# Changing a minibinder against a DUF2935 domain-containing protein

The target is a DUF2935 domain-containing protein from Bacillota.

Target sequence: MLFVYGDKMPLRILDEADFWKQQEAEHTVVIRQLVHNLEPRFVRALQVWEQMLERTRAAVRRMIELFVWTDPRAAAVFHGELLHLIDHCLRESRAFIHLLDQLGVESPAMYSNPTVMVVLNHIRRESEYFIGVAQAILAGHRRYTVQGAAAG

Starting binder: GKSLEEQLREMEEYFRQFVRDNPELAREAFENGQLNEFFQLFKEDYLRDKGLDAEDRLVRILFKLFPGGQFRESIHRFFYQ

Computed backbone of the complex, before any changes:
């Protein structure tokens, strides 16, 4: 059975955001553990990003609890806050990809090691996957709400 | 021996088999938004089957990389194809 997005979109997109913010935070740790002699400025940047991503995940999990414990009709008033949070998640993932690109170009510890570059490209592709999925869900939701309002 | 990419592909194939071997558990996890919990069961099974030490540095890196988008999409395709 295909997914029906009406009253289930909030939990579907929040589940993706929860998973991917955890993964992006873990990817900052993977880079630090894998890359021997990573330049200190990049170690610090990745530590800051780990904390930022964990805070974003915490916000996502609080929103999940809101939608789980609130009557679906009453929960509809929080759709604006949901969309704002997901937009933040998307902008954050794009900025994270920019950091990964910066590492690949500016870090000799990274670009001199083919195995590390395979890992970097893998984790970059995973953030792109989240952005693509979340954009598709938001685009489908926007069309749904506009068409529903016009029809009513 | 094996490259990191080869190990990731092997884990993906093992995970697909793990889903086929545990379809009711996978379905419940997918429907209830508990895929992280299902992944932990897979991790324990994989470590036991391959005789791997969970505290090994490379094993820890492998499991931080593995639960990717293809992983979650594999479960979705399993139930909706």

All structures and outcomes here are computed predictions rather than measurements, and real binding may differ.

## Asparagine 36 to arginine, arginine 57 to lysine

With these changes, the binder is expected to bind about as tightly as the starting design, which remains the baseline. Originally, Asn36 rests against target Phe19, and Arg57 hydrogen-bonds to the backbone of target Gln33. Neither replacement is placed reliably, so contacts cannot explain the tie.

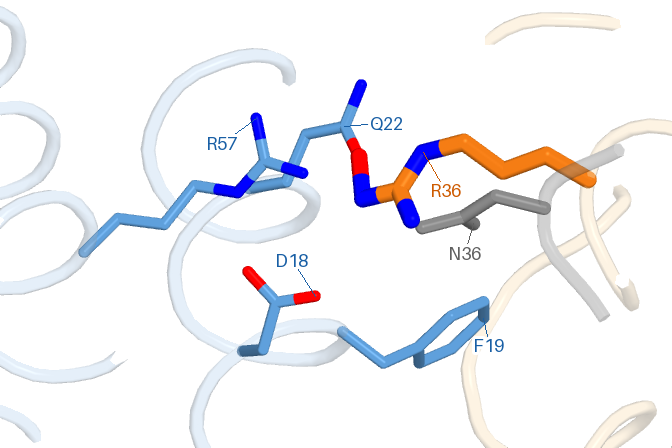
Asparagine 36 to arginine, with the old side chain gray, the new one orange, and target Asp18, Phe19 and Gln22 blue. Dashes in these pictures mark polar contacts in a single prediction; only those that persist from model to model count as bonds in the text.

## Leucine 65 to phenylalanine, glycine 68 to tryptophan

Introduced into the baseline, this pair produces a predicted loss in binding. Leu65 nestles among target Val30, Val119 and Ile123, while Gly68 grazes target Trp20 and Glu126. Aromatic rings may crowd these sites, though the mutant's placement is uncertain.

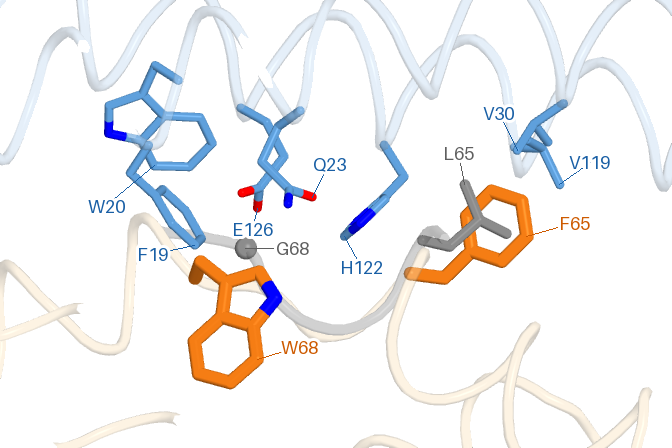
Leucine 65 to phenylalanine and glycine 68 to tryptophan, near target Trp20, Val30 and Glu126.

## Arginine 72 to histidine, tyrosine 80 to arginine

This mutant is predicted to associate more readily than the baseline, and both changes carry forward. Arg72 forms salt bridges with target Asp15 and Glu16; His72 instead lies against target Glu16, Phe19, Trp20 and Tyr129. A compact ring plausibly suits this aromatic patch. Position 80 loses its contact with target Met1, making histidine the likelier contributor, although neither change is tested alone.

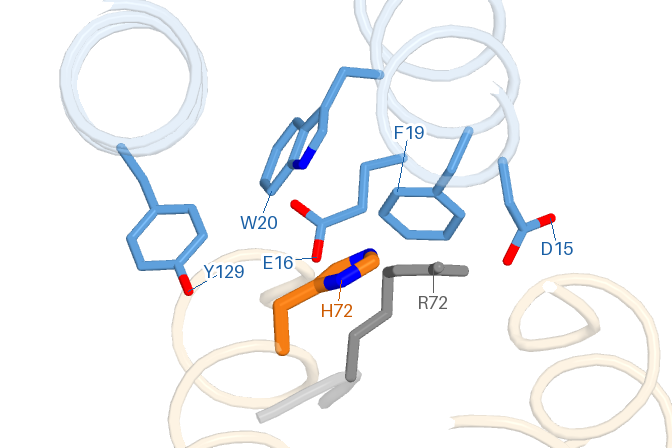
Arginine 72 to histidine, near target Glu16, Phe19, Trp20 and Tyr129.

## Phenylalanine 30 to glutamate, leucine 65 to methionine, phenylalanine 71 to valine

With these changes, the binder is expected to bind far less tightly. Phe30 leans on target Arg12, Leu65 occupies the hydrophobic patch, and Phe71 has no consistent target contact. No reliable arrangement emerges, but removing the rings could disturb the binder's own packing.

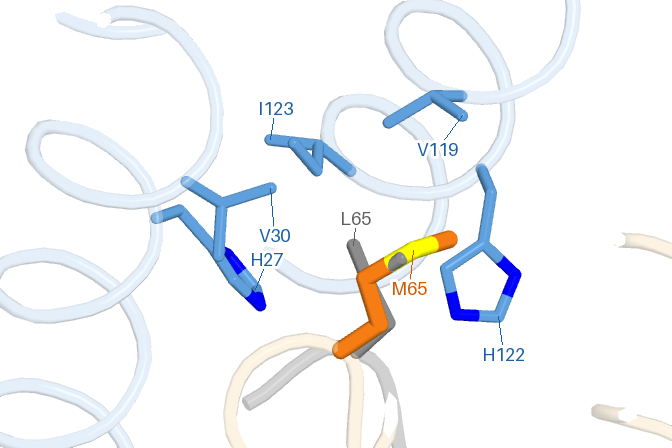
Leucine 65 to methionine, near target Val30, Val119 and Ile123.

## Asparagine 36 to valine, glycine 69 to isoleucine

In the baseline, these changes produce a modelled loss in binding. Ile69 keeps glycine's backbone hydrogen bond to target Glu126 and adds packing against target Arg125, Glu126 and Tyr129. However, valine's nonpolar side chain cannot keep Asn36's hydrogen bond to target Asp18, and it only skims target Phe19. Those losses may outweigh the added packing.

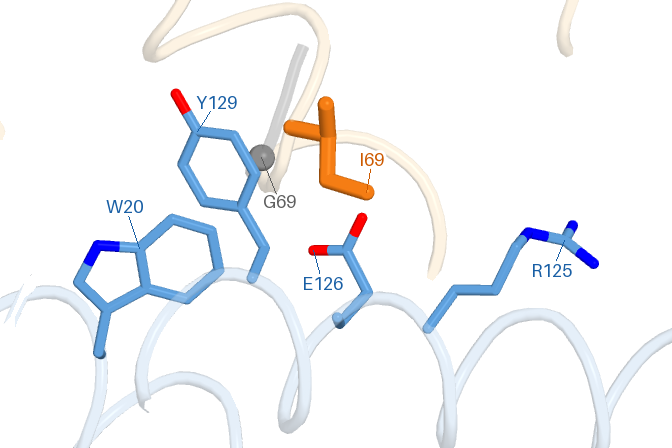
Glycine 69 to isoleucine, near target Arg125, Glu126 and Tyr129.

## Phenylalanine 30 to tyrosine, glutamine 70 to glutamate

The mutant is predicted to associate less readily. It adds a hydroxyl to the ring beside target Arg12, and a negative charge where Gln70 has no lasting target contact. Its geometry is too uncertain to reveal a cause.

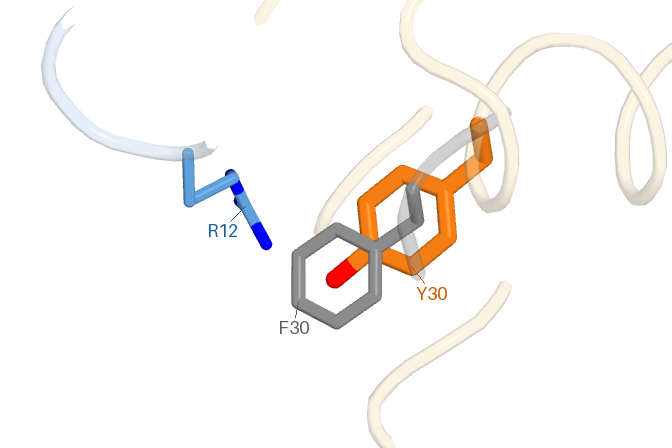
Phenylalanine 30 to tyrosine, beside target Arg12.

## Glutamate 31 to alanine, glycine 69 to leucine, phenylalanine 71 to histidine

With this combination, much weaker binding is expected. Glu31 only brushes target Lys8 and Arg12, Gly69 bonds through its backbone to target Glu126, and Phe71 lacks a regular target partner. The replacements cannot be positioned with confidence, leaving the loss unexplained.

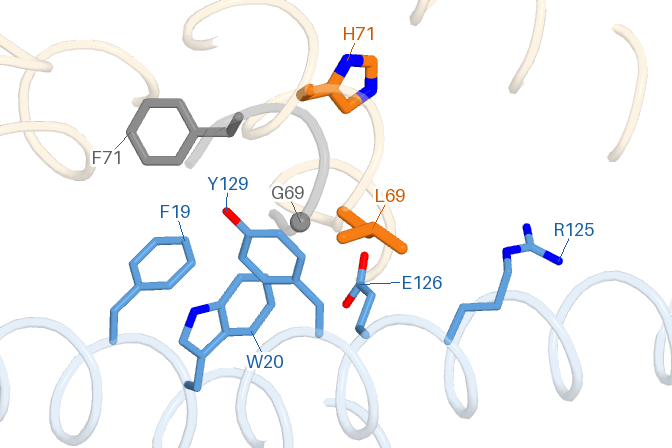
Glycine 69 to leucine and phenylalanine 71 to histidine, near target Phe19, Glu126 and Tyr129.

## Glutamate 5 to valine, phenylalanine 39 to methionine

Together, these changes produce a predicted loss in binding. In the baseline, Glu5 meets target Val118 and Phe39 meets target Phe19. Valine might seem a natural partner for valine, but the mutant's unresolved placement hides which change is costly.

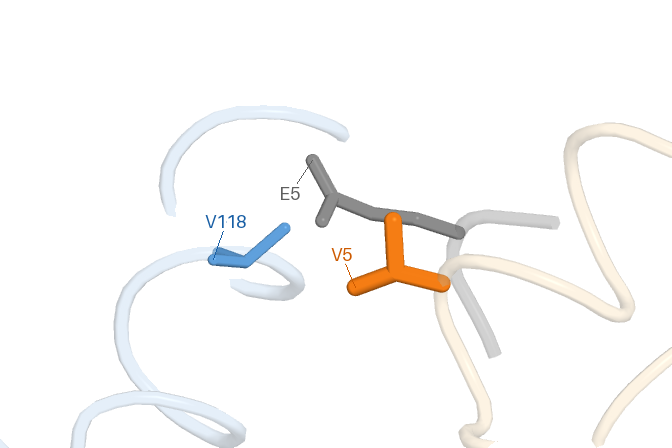
Glutamate 5 to valine, beside target Val118.

## Leucine 65 to tyrosine, glutamate 73 to arginine

This mutant is predicted to associate far less readily. Tyrosine brings bulk and a hydroxyl to Leu65's largely nonpolar site, while arginine reverses the charge beside target Tyr129. Either could be unfavorable; no dependable structure separates them.

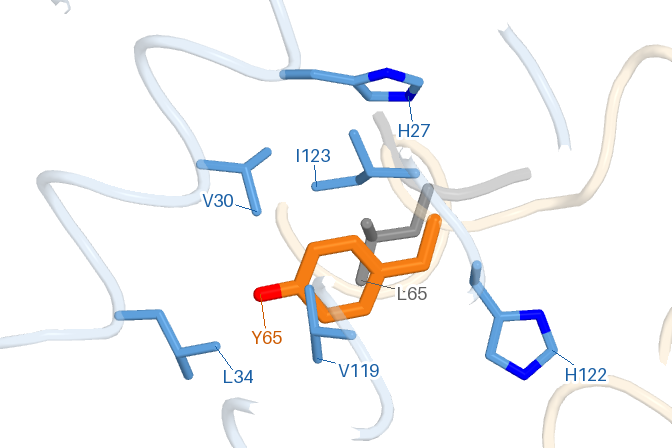
Leucine 65 to tyrosine, near target Val30, His122 and Ile123.

## Phenylalanine 39 to lysine, arginine 57 to glutamate, glycine 68 to alanine

With these changes, the binder is expected to bind far more tightly, and it becomes the baseline. Lys39 trades packing against target Phe19 for a hydrogen bond to target Gln23 and a salt bridge with target Glu26. Ala68 retains the backbone bond to target Glu126 and now presses against target Phe19 and Trp20; alanine also favors helices more than glycine does. Position 57 gives up its bond to target Gln33. Charge pairing and a snug methyl group plausibly explain the gain, though their shares are unknown.

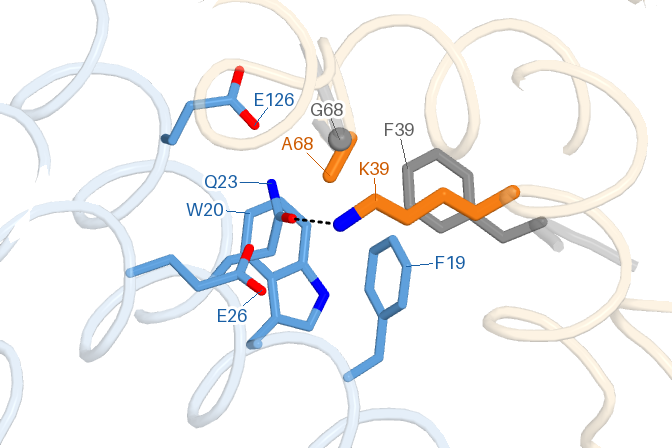
Glycine 68 to alanine and phenylalanine 39 to lysine, near target Phe19, Trp20, Gln23 and Glu26.

## Lysine 64 to tyrosine, phenylalanine 66 to serine, histidine 72 to asparagine

Introduced into the new baseline, these changes produce a large predicted loss. Lys64 lies along target Glu26, Val29 and Val30, Phe66 touches target Phe19, and His72 hydrogen-bonds to target Glu16 and Tyr129. The mutant's pose is doubtful, but it probably sacrifices ring packing and a useful positive charge.

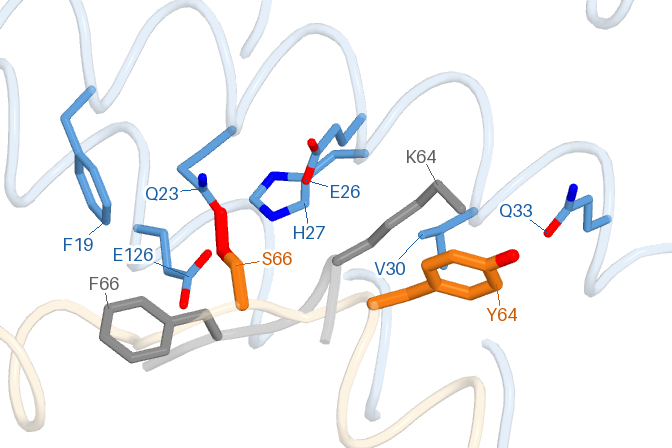
Lysine 64 to tyrosine and phenylalanine 66 to serine, near target Phe19, Glu26 and Val30.

## Glutamine 34 to arginine, isoleucine 61 to arginine

The mutant is predicted to associate much less readily. Position 34 loses its backbone hydrogen bond to target Asp15, and binder Asn32 loses its bond to target Lys8. Arg61 still reaches target Gln33 and Leu34, although a charged group may suit that leucine less well than isoleucine does.

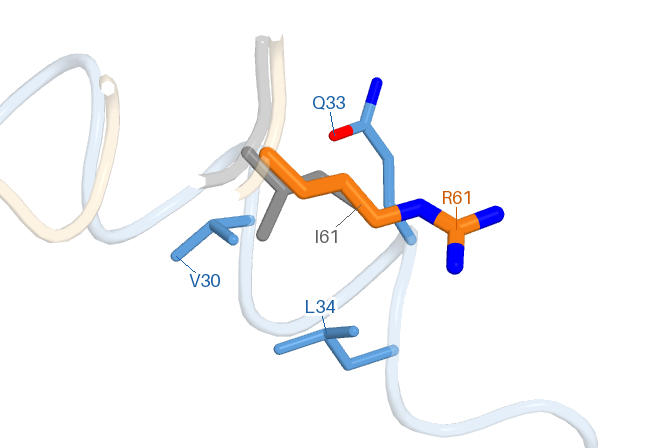
Isoleucine 61 to arginine, near target Val30, Gln33 and Leu34.

## Leucine 65 to tyrosine, glutamate 73 to tryptophan

With this pair, the binder is expected to bind far less tightly. Glu73 rests against target Tyr129 and makes a backbone hydrogen bond to it; neither new ring has a trustworthy position. Tyr65 again accompanies a large loss, suggesting that the patch around target Val30 prefers leucine.

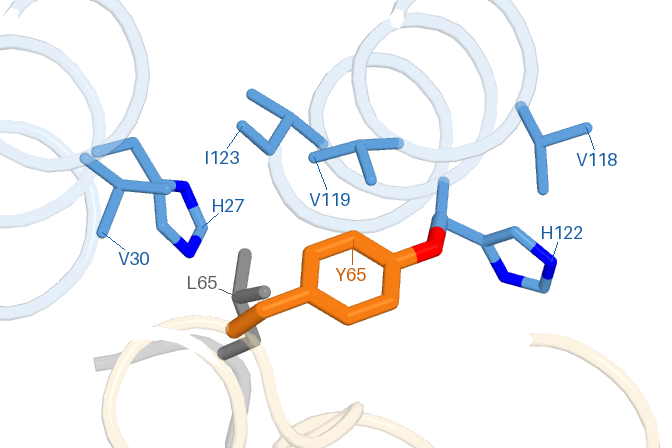
Leucine 65 to tyrosine, near target Val30, Val119 and Ile123.

## Alanine 68 to asparagine, glycine 69 to isoleucine

Added to the baseline, these changes produce a computed loss in binding. Asn68 adds hydrogen bonds to target Gln23 and Glu126, and Ile69 adds packing. However, binder Lys39 loses its salt bridge, and binder Phe66 loses its contacts with target Phe19 and Gln23. Extra bulk may shift neighboring residues out of place.

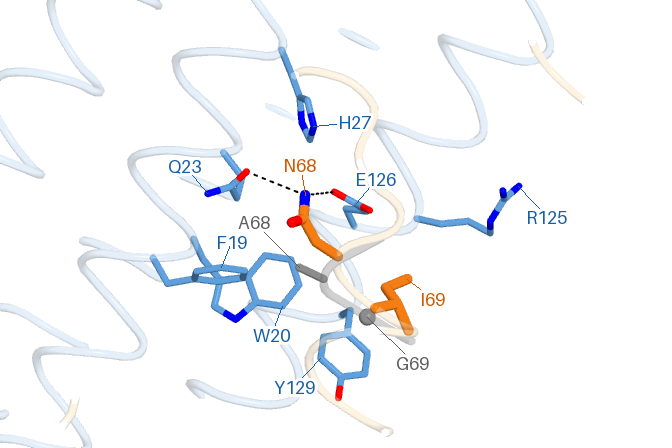
Alanine 68 to asparagine and glycine 69 to isoleucine, near target Gln23, Glu126 and Tyr129.

## Phenylalanine 30 to arginine, glycine 33 to lysine, glutamate 73 to leucine

This mutant is predicted to associate far less readily. Lys33 meets target Asp15 more fully than glycine does, but position 30 lets go of target Arg12, perhaps through charge repulsion. Leu73 scarcely reaches target Tyr129, and binder Lys39 again loses its salt bridge.

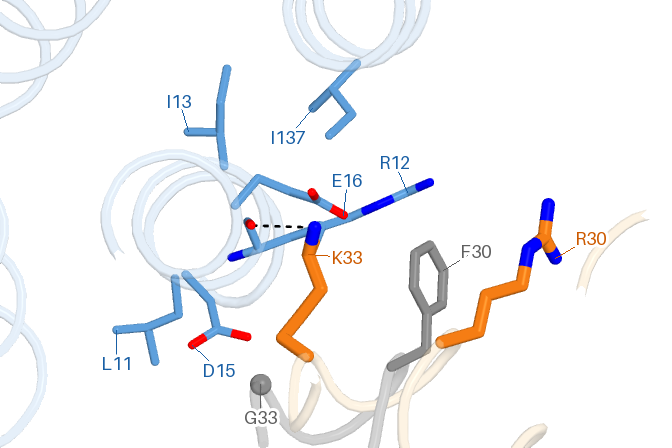
Glycine 33 to lysine and phenylalanine 30 to arginine, near target Arg12 and Asp15.

## Alanine 68 to proline, glutamate 73 to arginine

With these changes, much weaker binding is expected. Proline lacks an amide hydrogen, consistent with the lost backbone bond to target Glu126, and alanine's packing against target Phe19 and Trp20 also disappears. Arg73 stays against target Tyr129 but loses the backbone bond there.

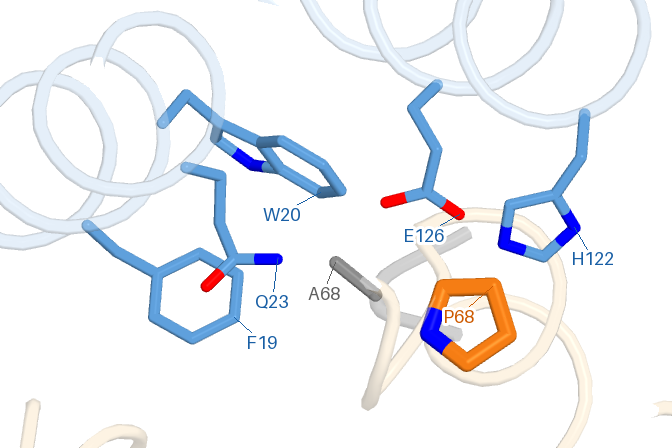
Alanine 68 to proline, near target Phe19, Trp20 and Glu126.

## Arginine 27 to lysine, glycine 69 to isoleucine

Introduced into the baseline, this pair produces a predicted gain in binding and carries forward. Neither residue at position 27 steadily contacts the target. Ile69 exchanges glycine's backbone bond for packing against target Arg125, Glu126 and Tyr129, while binder His76 gains a hydrogen bond to target Glu16. Isoleucine is the likelier contributor, so its earlier losses may reflect the accompanying Val36 and Asn68.

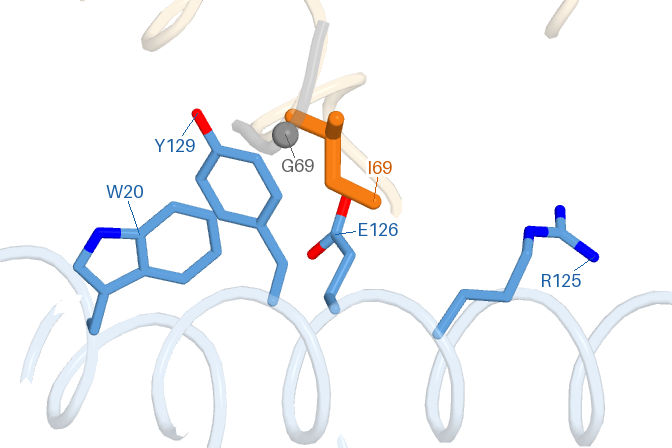
Glycine 69 to isoleucine, near target Trp20, Arg125, Glu126 and Tyr129.

## Glutamate 5 to aspartate, alanine 68 to tyrosine

The mutant is predicted to associate far less readily than the new baseline. Asp5 still touches target Val118, and Tyr68 adds a hydrogen bond to target Gln23. Yet binder Gln34, Leu35 and Asn36 lose contacts with target Asp15, Glu16 and Phe19, respectively. The large ring may wedge that stretch away.

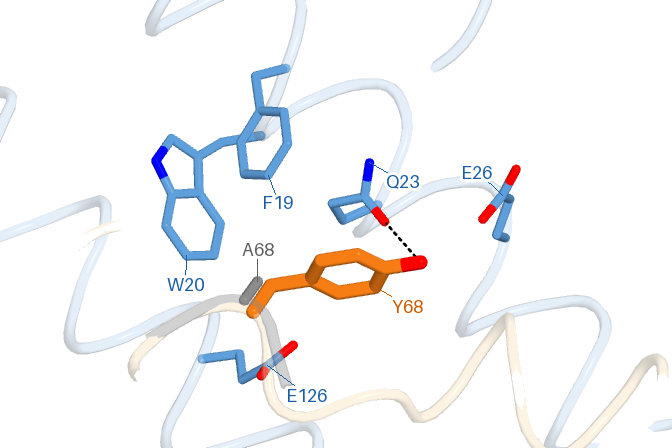
Alanine 68 to tyrosine, near target Phe19, Trp20 and Gln23.

## What the predictions favor

The best design carries Lys27, Lys39, Glu57, Ala68, Ile69, His72 and Arg80. It is predicted to bind far better than the start, with a confidently modelled interface.

Final binder: GKSLEEQLREMEEYFRQFVRDNPELAKEAFENGQLNEFKQLFKEDYLRDKGLDAEDELVRILFKLFPAIQFHESIHRFFRQ

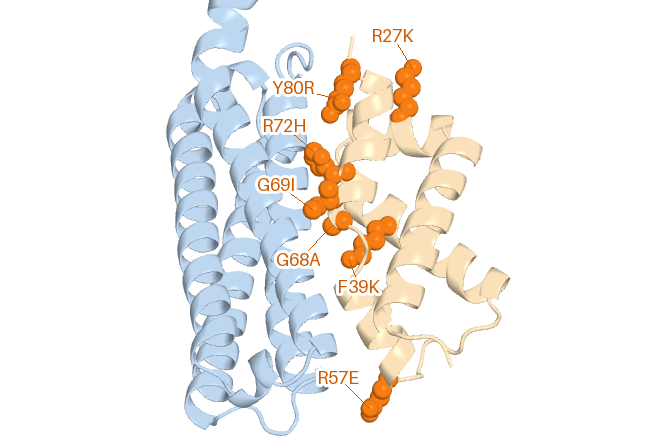
The final complex, with the target pale blue, the binder pale orange and changed side chains as orange spheres.

The predictions favor aliphatic side chains at binder positions 61 and 65, around target Val30, and at 69, against target Arg125 and Tyr129. Beside target Phe19 and Trp20, they favor a small alanine at 68 and a histidine ring at 72. Binder Asn36 supplies hydrogen bonds, Lys39 complements target Glu26, and Phe30 rests against target Arg12.

Because the changes come in groups, these preferences remain inferences. The predictions argue against replacing binder Leu65 with aromatics or methionine, putting proline or bulkier residues at 68, and placing charges at 30 or 61. They favor new contacts that leave the surrounding interface largely intact.